Student: Which surface of the target does this binder cover? The target is the putative sulfurtransferase DsrE: MKLQCSTSQGAAPGEADDTSRQPVKFGILVSEGPYTHQASDTAYHFTAAALGSGHEIVRIFFYHDGVNNGTSLGVPPQDDRNITTRWRELAEKHNLDMVLCITAAQRRGLLDPDAAKRAGKDTSNMAQGFNISGLGQLIDAGIQADRLLVFGD

The starting design is a 70-residue minibinder: GRPEFAERLVALIADPDAPPGEYLVIPVARPEGAPEPEIYVALVTIMPDGRFIHIRNDTERLLEELRRAQ

Predicted starting complex, target first:
Amino acid sequence: MKLQCSTSQGAAPGEADDTSRQPVKFGILVSEGPYTHQASDTAYHFTAAALGSGHEIVRIFFYHDGVNNGTSLGVPPQDDRNITTRWRELAEKHNLDMVLCITAAQRRGLLDPDAAKRAGKDTSNMAQGFNISGLGQLIDAGIQADRLLVFGD
Amino acid sequence: GRPEFAERLVALIADPDAPPGEYLVIPVARPEGAPEPEIYVALVTIMPDGRFIHIRNDTERLLEELRRAQ
Repeated sequence: MKLQCSTSQGAAPGEADDTSRQPVKFGILVSEGPYTHQASDTAYHFTAAALGSGHEIVRIFFYHDGVNNGTSLGVPPQDDRNITTRWRELAEKHNLDMVLCITAAQRRGLLDPDAAKRAGKDTSNMAQGFNISGLGQLIDAGIQADRLLVFGD
Repeated sequence: GRPEFAERLVALIADPDAPPGEYLVIPVARPEGAPEPEIYVALVTIMPDGRFIHIRNDTERLLEELRRAQ
């Protein structure tokens, strides 16, 4: 296995030396649910750091178990911050486009109000700030972005 | 913690000169006043076309994989 270590020394916390010469457009794919894996947490902090460094986030697409980041009904483990709320707050601050995969969401019981009504369900549970759409939105993000990042195992 | 780790990921992933390959990202410096180290490990794979980047950071699973690879 060929591994390269990336190290950083001497930089003061909070004063990021943004040596990037040009902004990068990132597409973000999150494939793991909240609280059970680190991928959503890492993707959130990456997104915030990239925006703070002047980069652009084209779209955040939640796929597979990642759609569970968009539930309004999640209850964080003790001492954890609500991951769905912090994604929504970040998206509100930066006008981010957050998309849940429709087939992955419906398969996992995550429904917007219209889908819940059509399915004869008593309630809907998609959080505000998320959109629901198909894989075409991921493909489009990959076309628009300079780099598409997959967070997950 | 996590914000500093994320800044290191941004620095690597936004670097136009970073070649394709696998990168192990770990902290090398600890802020003063942090009595115990927080260990964050990510395996960053930059694909040959430079456009697709896979980030794995299940720390316990990655540390186990690294031990087996030795």

Tutor: The binder's third strand pairs with the target strand running from Arg147 to Gly152, and its first helix lies against the target helix bearing His45 and Phe46. Its first strand meets the target's N-terminal stretch. Every structure and binding verdict here comes from prediction, with nothing measured.

Student: Binder Arg51, in a loop, hydrogen-bonds to the backbone of target Gly142 and Ala145. Quick sanity check on Arg51 to Asn: predicted gain, loss, or wash?

Tutor: Loss, so the starting design remains the incumbent, our best so far. Asn keeps the backbone pairing with target Leu148 but loses both of those bonds, probably because it is too short. Binder Arg56 and Asn57 also lose polar contacts.

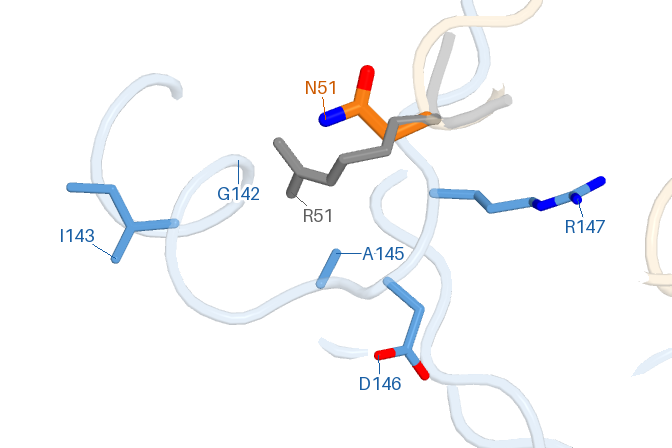
Arg51 to Asn near target Gly142, Ala145 and Arg147, with the old side chain gray, the new one orange and target residues blue. Dashes in these pictures mark polar contacts in a single prediction; the text goes by what most predictions agree on, which may be fewer bonds.

Student: Binder Glu22, in the first strand, pairs backbone to backbone with target Gln4. What is the expected outcome of Glu22 to Tyr?

Tutor: Binding is likely impaired relative to the incumbent, which stays. Tyr finds no lasting contact with the target. The lost bond belongs to the backbone, so the ring may act indirectly, by shifting how the chains meet.

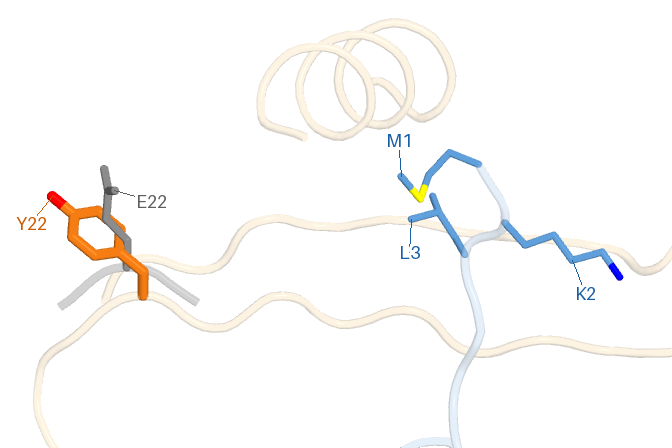
Glu22 to Tyr beside target Met1, Lys2 and Leu3.

Student: On the same strand, binder Ile26 only grazes target Ser6. After Ile26 to Arg, does the binder bind more or less avidly?

Tutor: More avidly, the prediction suggests, and this candidate becomes the incumbent. Arg has no stable target partner, binder Arg56 loses its salt bridge to target Asp153, and binder Asn57 loses some contact with target Gln38 and Thr42. The contacts don't explain the gain.

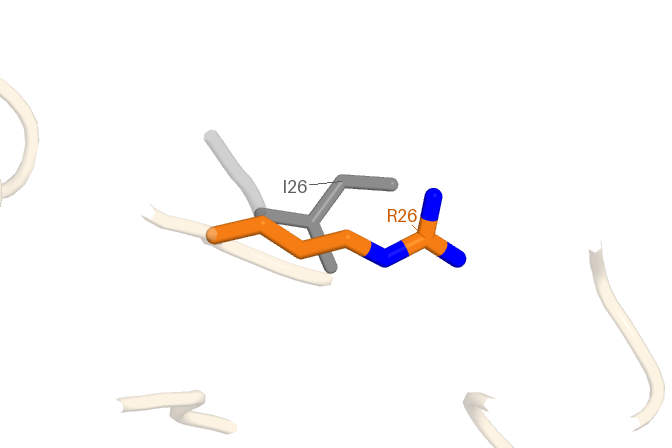
Ile26 to Arg, with no target residue near enough to draw.

Student: Binder Gly50, in a loop, hydrogen-bonds through its backbone to target Arg147. Does the Gly50 to Leu candidate hold on more tightly?

Tutor: Seemingly not; its predicted grip loosens, and Gly stays. The backbone bond survives, and binder Asn57 even gains packing against target Thr42. Perhaps a branched, greasy side chain suits this loop poorly, but the contacts show no cause.

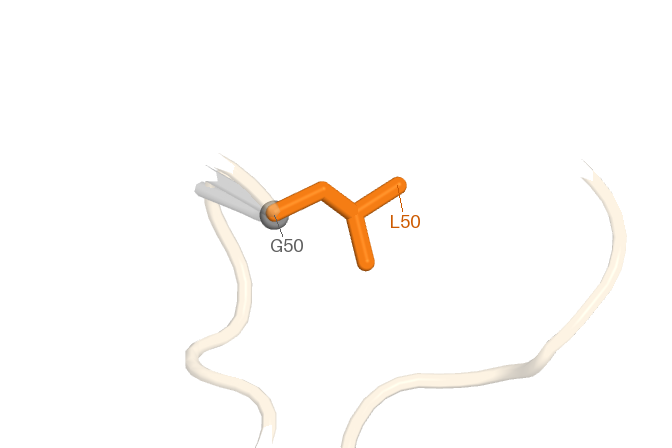
Gly50 to Leu, with no target residue within drawing range.

Student: Binder Pro27, in the first strand, has no regular contact with the target. Evaluate Pro27 to His against the incumbent.

Tutor: It probably outperforms the incumbent in modelled binding, and takes its place, carrying Arg26 along. His doesn't engage the target either. Replacing proline restores a backbone NH, which might help the binder's own strand, though that is conjecture.

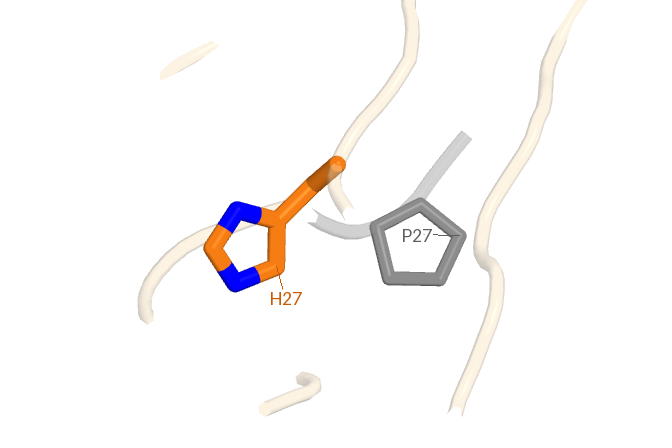
Pro27 to His, with no target residue close enough to show.

Student: Binder Arg26 still has no target partner. Is the reversal, Arg26 to Ile, a predicted gain, loss, or wash?

Tutor: Loss, so Arg stays. Yet Ile nestles against target Leu3 and Cys5 and pairs with the backbone of Gln4 and Ser6, while other binder residues also gain N-terminal contacts. Meanwhile, binder Arg2 and Asn57 lose packing against target Asp41 and Gln38. Contact with the N-terminal stretch may simply be worth little.

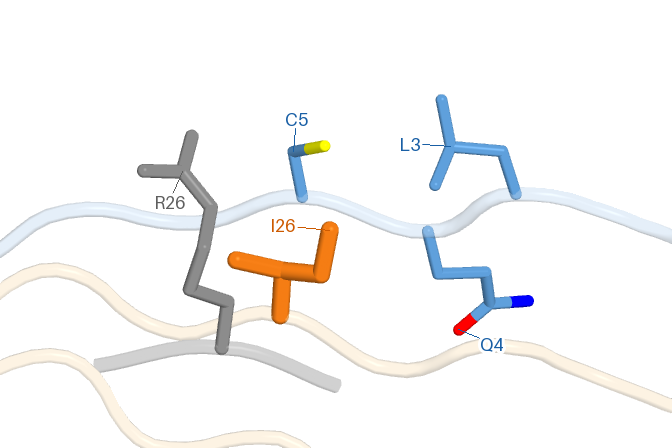
Arg26 to Ile beside target Leu3, Gln4 and Cys5.

Student: Binder Asp58, in a loop, sits near target Asp153, another negative charge. Report the expected outcome of Asp58 to Asn.

Tutor: Likely comparable to the incumbent, so it isn't adopted. Asn removes the like-charge pairing and makes a backbone hydrogen bond to target Asp153. The repulsion presumably costs little.

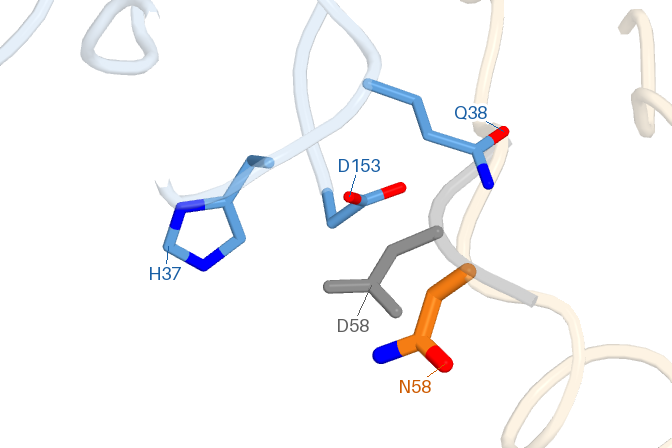
Asp58 to Asn near target His37, Gln38 and Asp153.

Student: Binder Pro3, in the first helix, brushes target His45, and binder Gly50 has its backbone bond to target Arg147. After Pro3 to Ser with Gly50 to Gln, is binding more or less avid?

Tutor: Apparently neither; predicted binding looks unchanged, and both are left behind. Ser makes no lasting contact, Gln keeps the bond, and binder Arg51 gains one to the backbone of target Asp146. Unless the mutations offset each other, position 50 doesn't strictly need glycine.

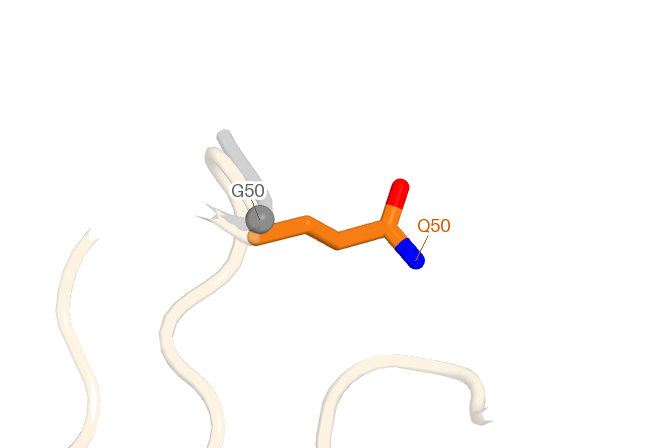
Gly50 to Gln, with no target residue near enough to appear.

Student: Binder Ile55, in the third strand, rests against target Leu149 and Phe151 and pairs with the backbone of Val150 and Gly152. Does Ile55 to Val hold on more tightly?

Tutor: Seemingly not; its modelled grip stays similar, and Ile remains. Val gives up target Leu149 but keeps Phe151 and the backbone pairing, so a smaller branched hydrophobic residue appears sufficient.

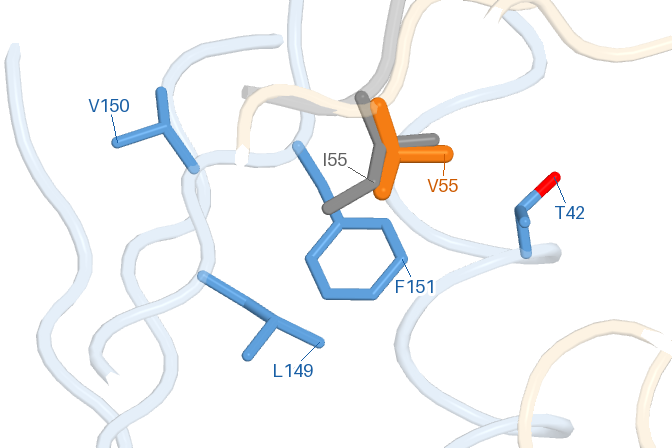
Ile55 to Val among target Thr42, Leu149, Val150 and Phe151.

Student: On that strand, binder Phe52 leans on target Leu148. How does Phe52 to Tyr compare?

Tutor: It is predicted to match the incumbent, which stays. The ring still meets target Leu148, and the added hydroxyl seems to contribute nothing.

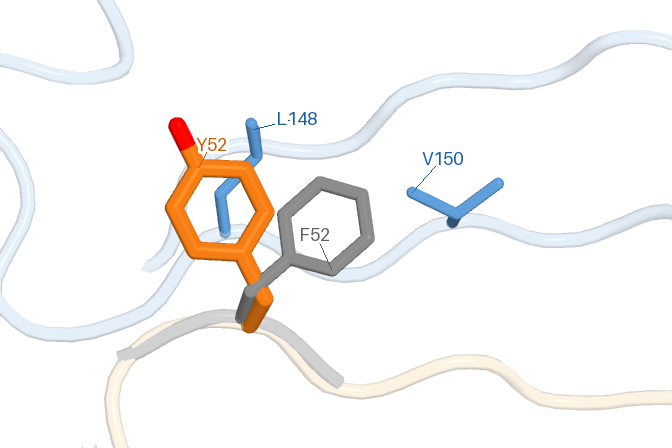
Phe52 to Tyr beside target Leu148 and Val150.

Student: Further along, binder His54 touches target Val150 and hydrogen-bonds to the backbone of Gly152, while binder Arg56 lies against target Asp153. His54 to Leu with Arg56 to His: gain, loss, or wash?

Tutor: A predicted loss, so neither is kept. Leu still touches target Val150, but its side chain cannot hydrogen-bond, and the new His only skims target Gly152 and Asp153. Either change could weaken this end of the pairing; their effects can't be separated here.

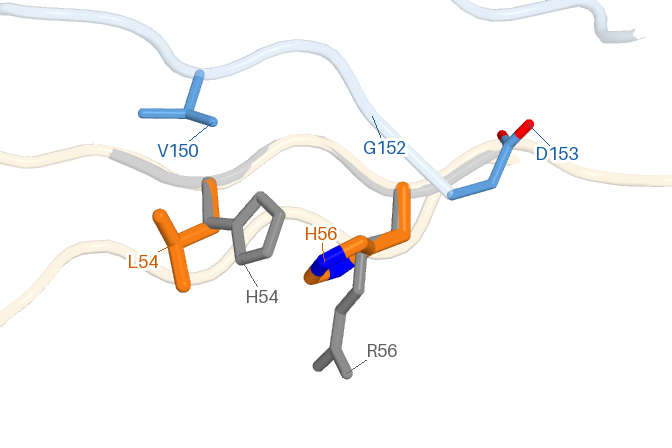
His54 to Leu and Arg56 to His along target Val150, Gly152 and Asp153.

Student: Binder Arg2, in the first helix, forms a salt bridge with target Asp41 and contacts His45. What is expected of Arg2 to His?

Tutor: Binding is likely comparable, and Arg stays. His hydrogen-bonds to target Asp41 and Thr42 and sits against both and His45, which plausibly makes up for the salt bridge.

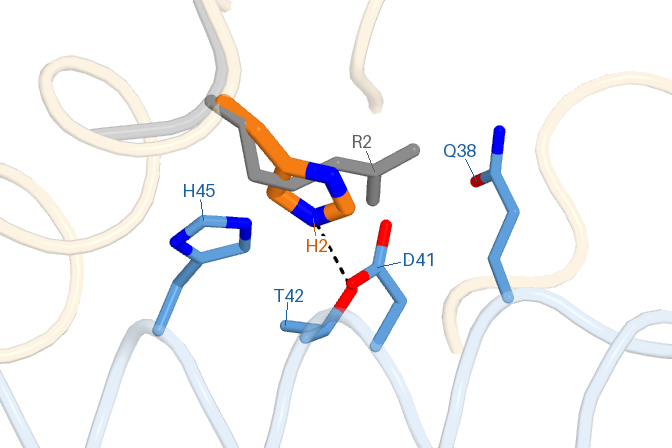
Arg2 to His near target Gln38, Asp41, Thr42 and His45.

Student: In the incumbent, binder Glu22 no longer has a stable target contact. After Glu22 to Arg, is binding more or less avid?

Tutor: Apparently neither, as computed, so the incumbent stands. Arg only grazes target Met1, suggesting that charge here matters little.

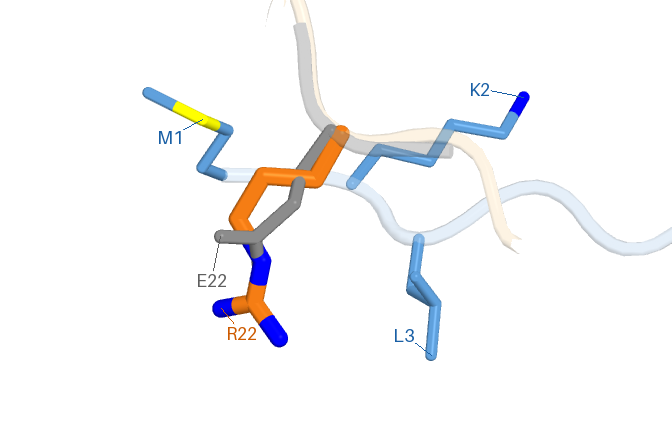
Glu22 to Arg beside target Met1, Lys2 and Leu3.

Student: Binder Arg61, in the second helix, also lacks a consistent target partner. Does the Arg61 to His candidate hold on more tightly?

Tutor: Seemingly not; its predicted grip stays similar, and Arg is retained. His is likewise unengaged, so there is probably little to gain or lose.

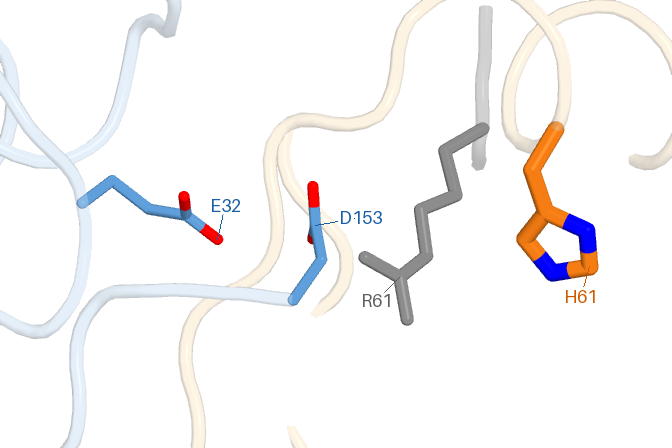
Arg61 to His with target Glu32 and Asp153.

Student: Binder Val10, in the first helix, sits against target Phe46, Ala49 and Ala50. Evaluate Val10 to Tyr.

Tutor: It is predicted to underperform the incumbent by a wide margin and is dropped. Tyr keeps target Phe46 but trades the alanines for Ser53 and His55, hydrogen-bonding to the latter. Binder Leu9 loses target Phe46, and binder Ala14 loses target His55. The ring is probably too big for this snug spot and disturbs the packing between helices.

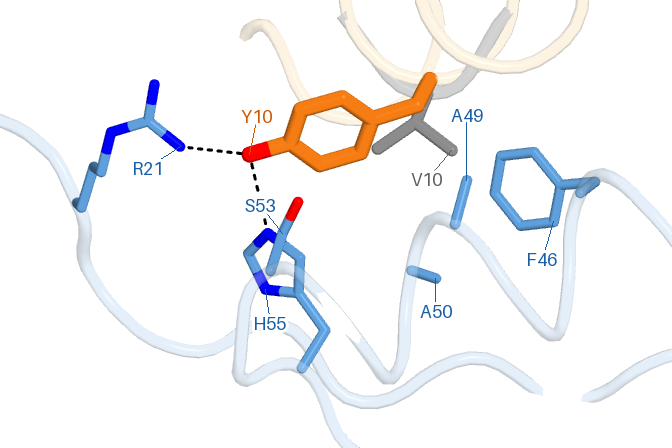
Val10 to Tyr among target Phe46, Ala49, Ala50, Ser53 and His55.

Student: Back to binder Ile55, against target Leu149 and Phe151. Quick check on Ile55 to Lys: gain, loss, or wash?

Tutor: A large predicted loss, so Ile stays. Lys loses both hydrophobic contacts and the backbone bond to target Gly152, keeping only the pairing with Val150. Since Val is tolerated, the likely problem is a long, charged side chain on a nonpolar patch.

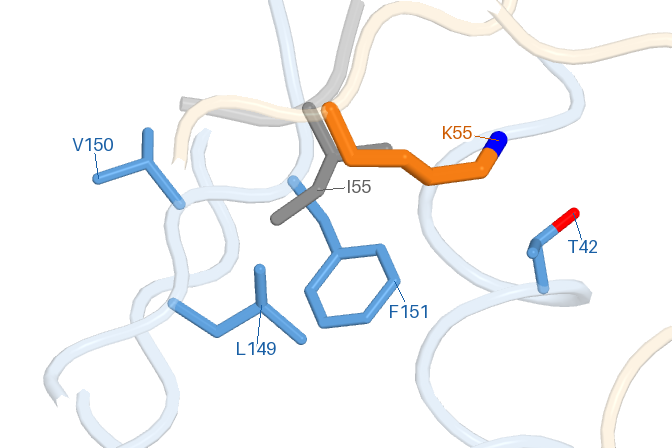
Ile55 to Lys among target Thr42, Leu149, Val150 and Phe151.

Student: Binder Arg51 still reaches the backbone of target Gly142 and Ala145. Report the expected outcome of Arg51 to Leu.

Tutor: Likely severely impaired, and the incumbent holds. Leu keeps the pairing with target Leu148 and rests against Arg147, but its side chain has no hydrogen-bond donor. Asn and Leu forfeit the same bonds, which suggests that arginine's reach and donors both matter.

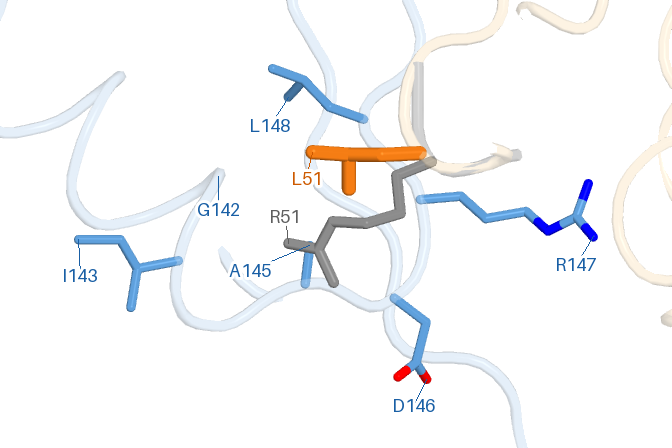
Arg51 to Leu near target Gly142, Ala145, Arg147 and Leu148.

Student: Binder Asn57, in the loop after the third strand, hydrogen-bonds to target Gln38 and Thr42, while binder Glu22 remains unengaged. After Glu22 to Arg with Asn57 to Ser, is binding more or less avid?

Tutor: More avid, by the prediction, and both mutations enter the incumbent. Arg22 makes no lasting contact. Ser hydrogen-bonds to and fits against target Thr42, and its backbone bonds to Asp153. Binder Asp58 now engages target His37 and the backbone of Gln38. Because Glu22 to Arg alone is a wash, Ser probably drives the gain, perhaps by letting the loop settle closer.

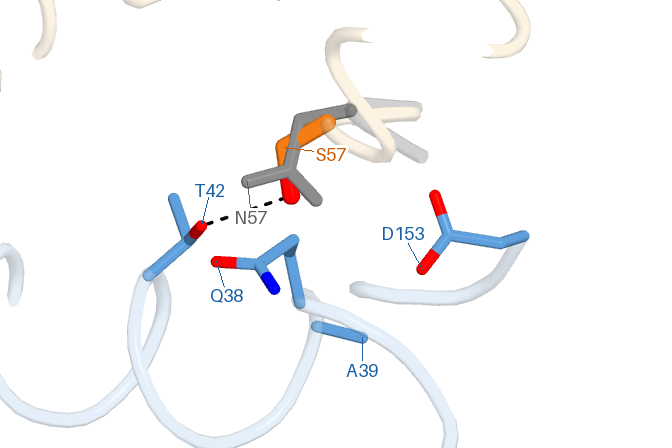
Asn57 to Ser near target Gln38, Ala39, Thr42 and Asp153.

Student: Which design is best overall?

Tutor: That candidate, which carries Glu22 to Arg, Ile26 to Arg, Pro27 to His and Asn57 to Ser. Its predicted binding is far better than the starting design's, and its interface is modelled with confidence. Its sequence is: GRPEFAERLVALIADPDAPPGRYLVRHVARPEGAPEPEIYVALVTIMPDGRFIHIRSDTERLLEELRRAQ

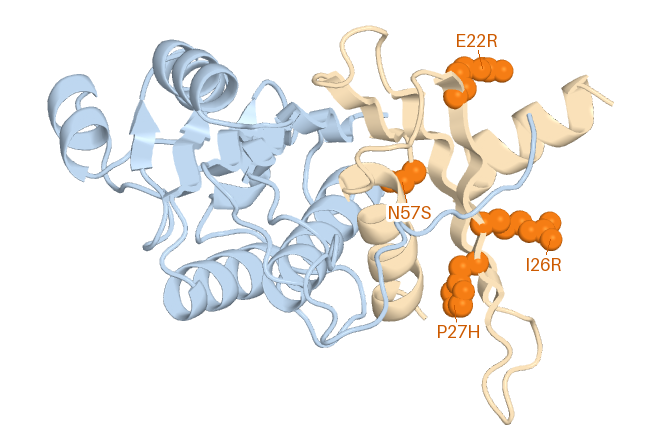
The whole final complex, with the target pale blue, the binder pale orange and side chains that differ from the start as orange spheres.

Student: So what does this target want from a binder?

Tutor: The predictions favor backbone pairing from binder Arg51, Ile53 and Ile55 to target Leu148, Val150 and Gly152. On the binder, they favor Arg at 51 to reach the target backbone and a branched hydrophobic residue, Ile or Val, at 55. Phe or Tyr serves at 52, and His54 and Arg56 fare better than the replacement pair tried.

In the binder's first helix, they favor compact Val at 10, with Leu9 and Ile13 joining it around target Phe46, and accept Arg or His at 2, facing target Asp41. Small, polar Ser appears preferred at binder position 57, beside target Thr42. Binder Arg26 and His27 are favored without any lasting target contact.

The predictions argue against a bulky ring at binder position 10, Lys at 55, Leu at 50 and shorter side chains at 51. They also give no reason to chase extra contacts with the target's N-terminal stretch.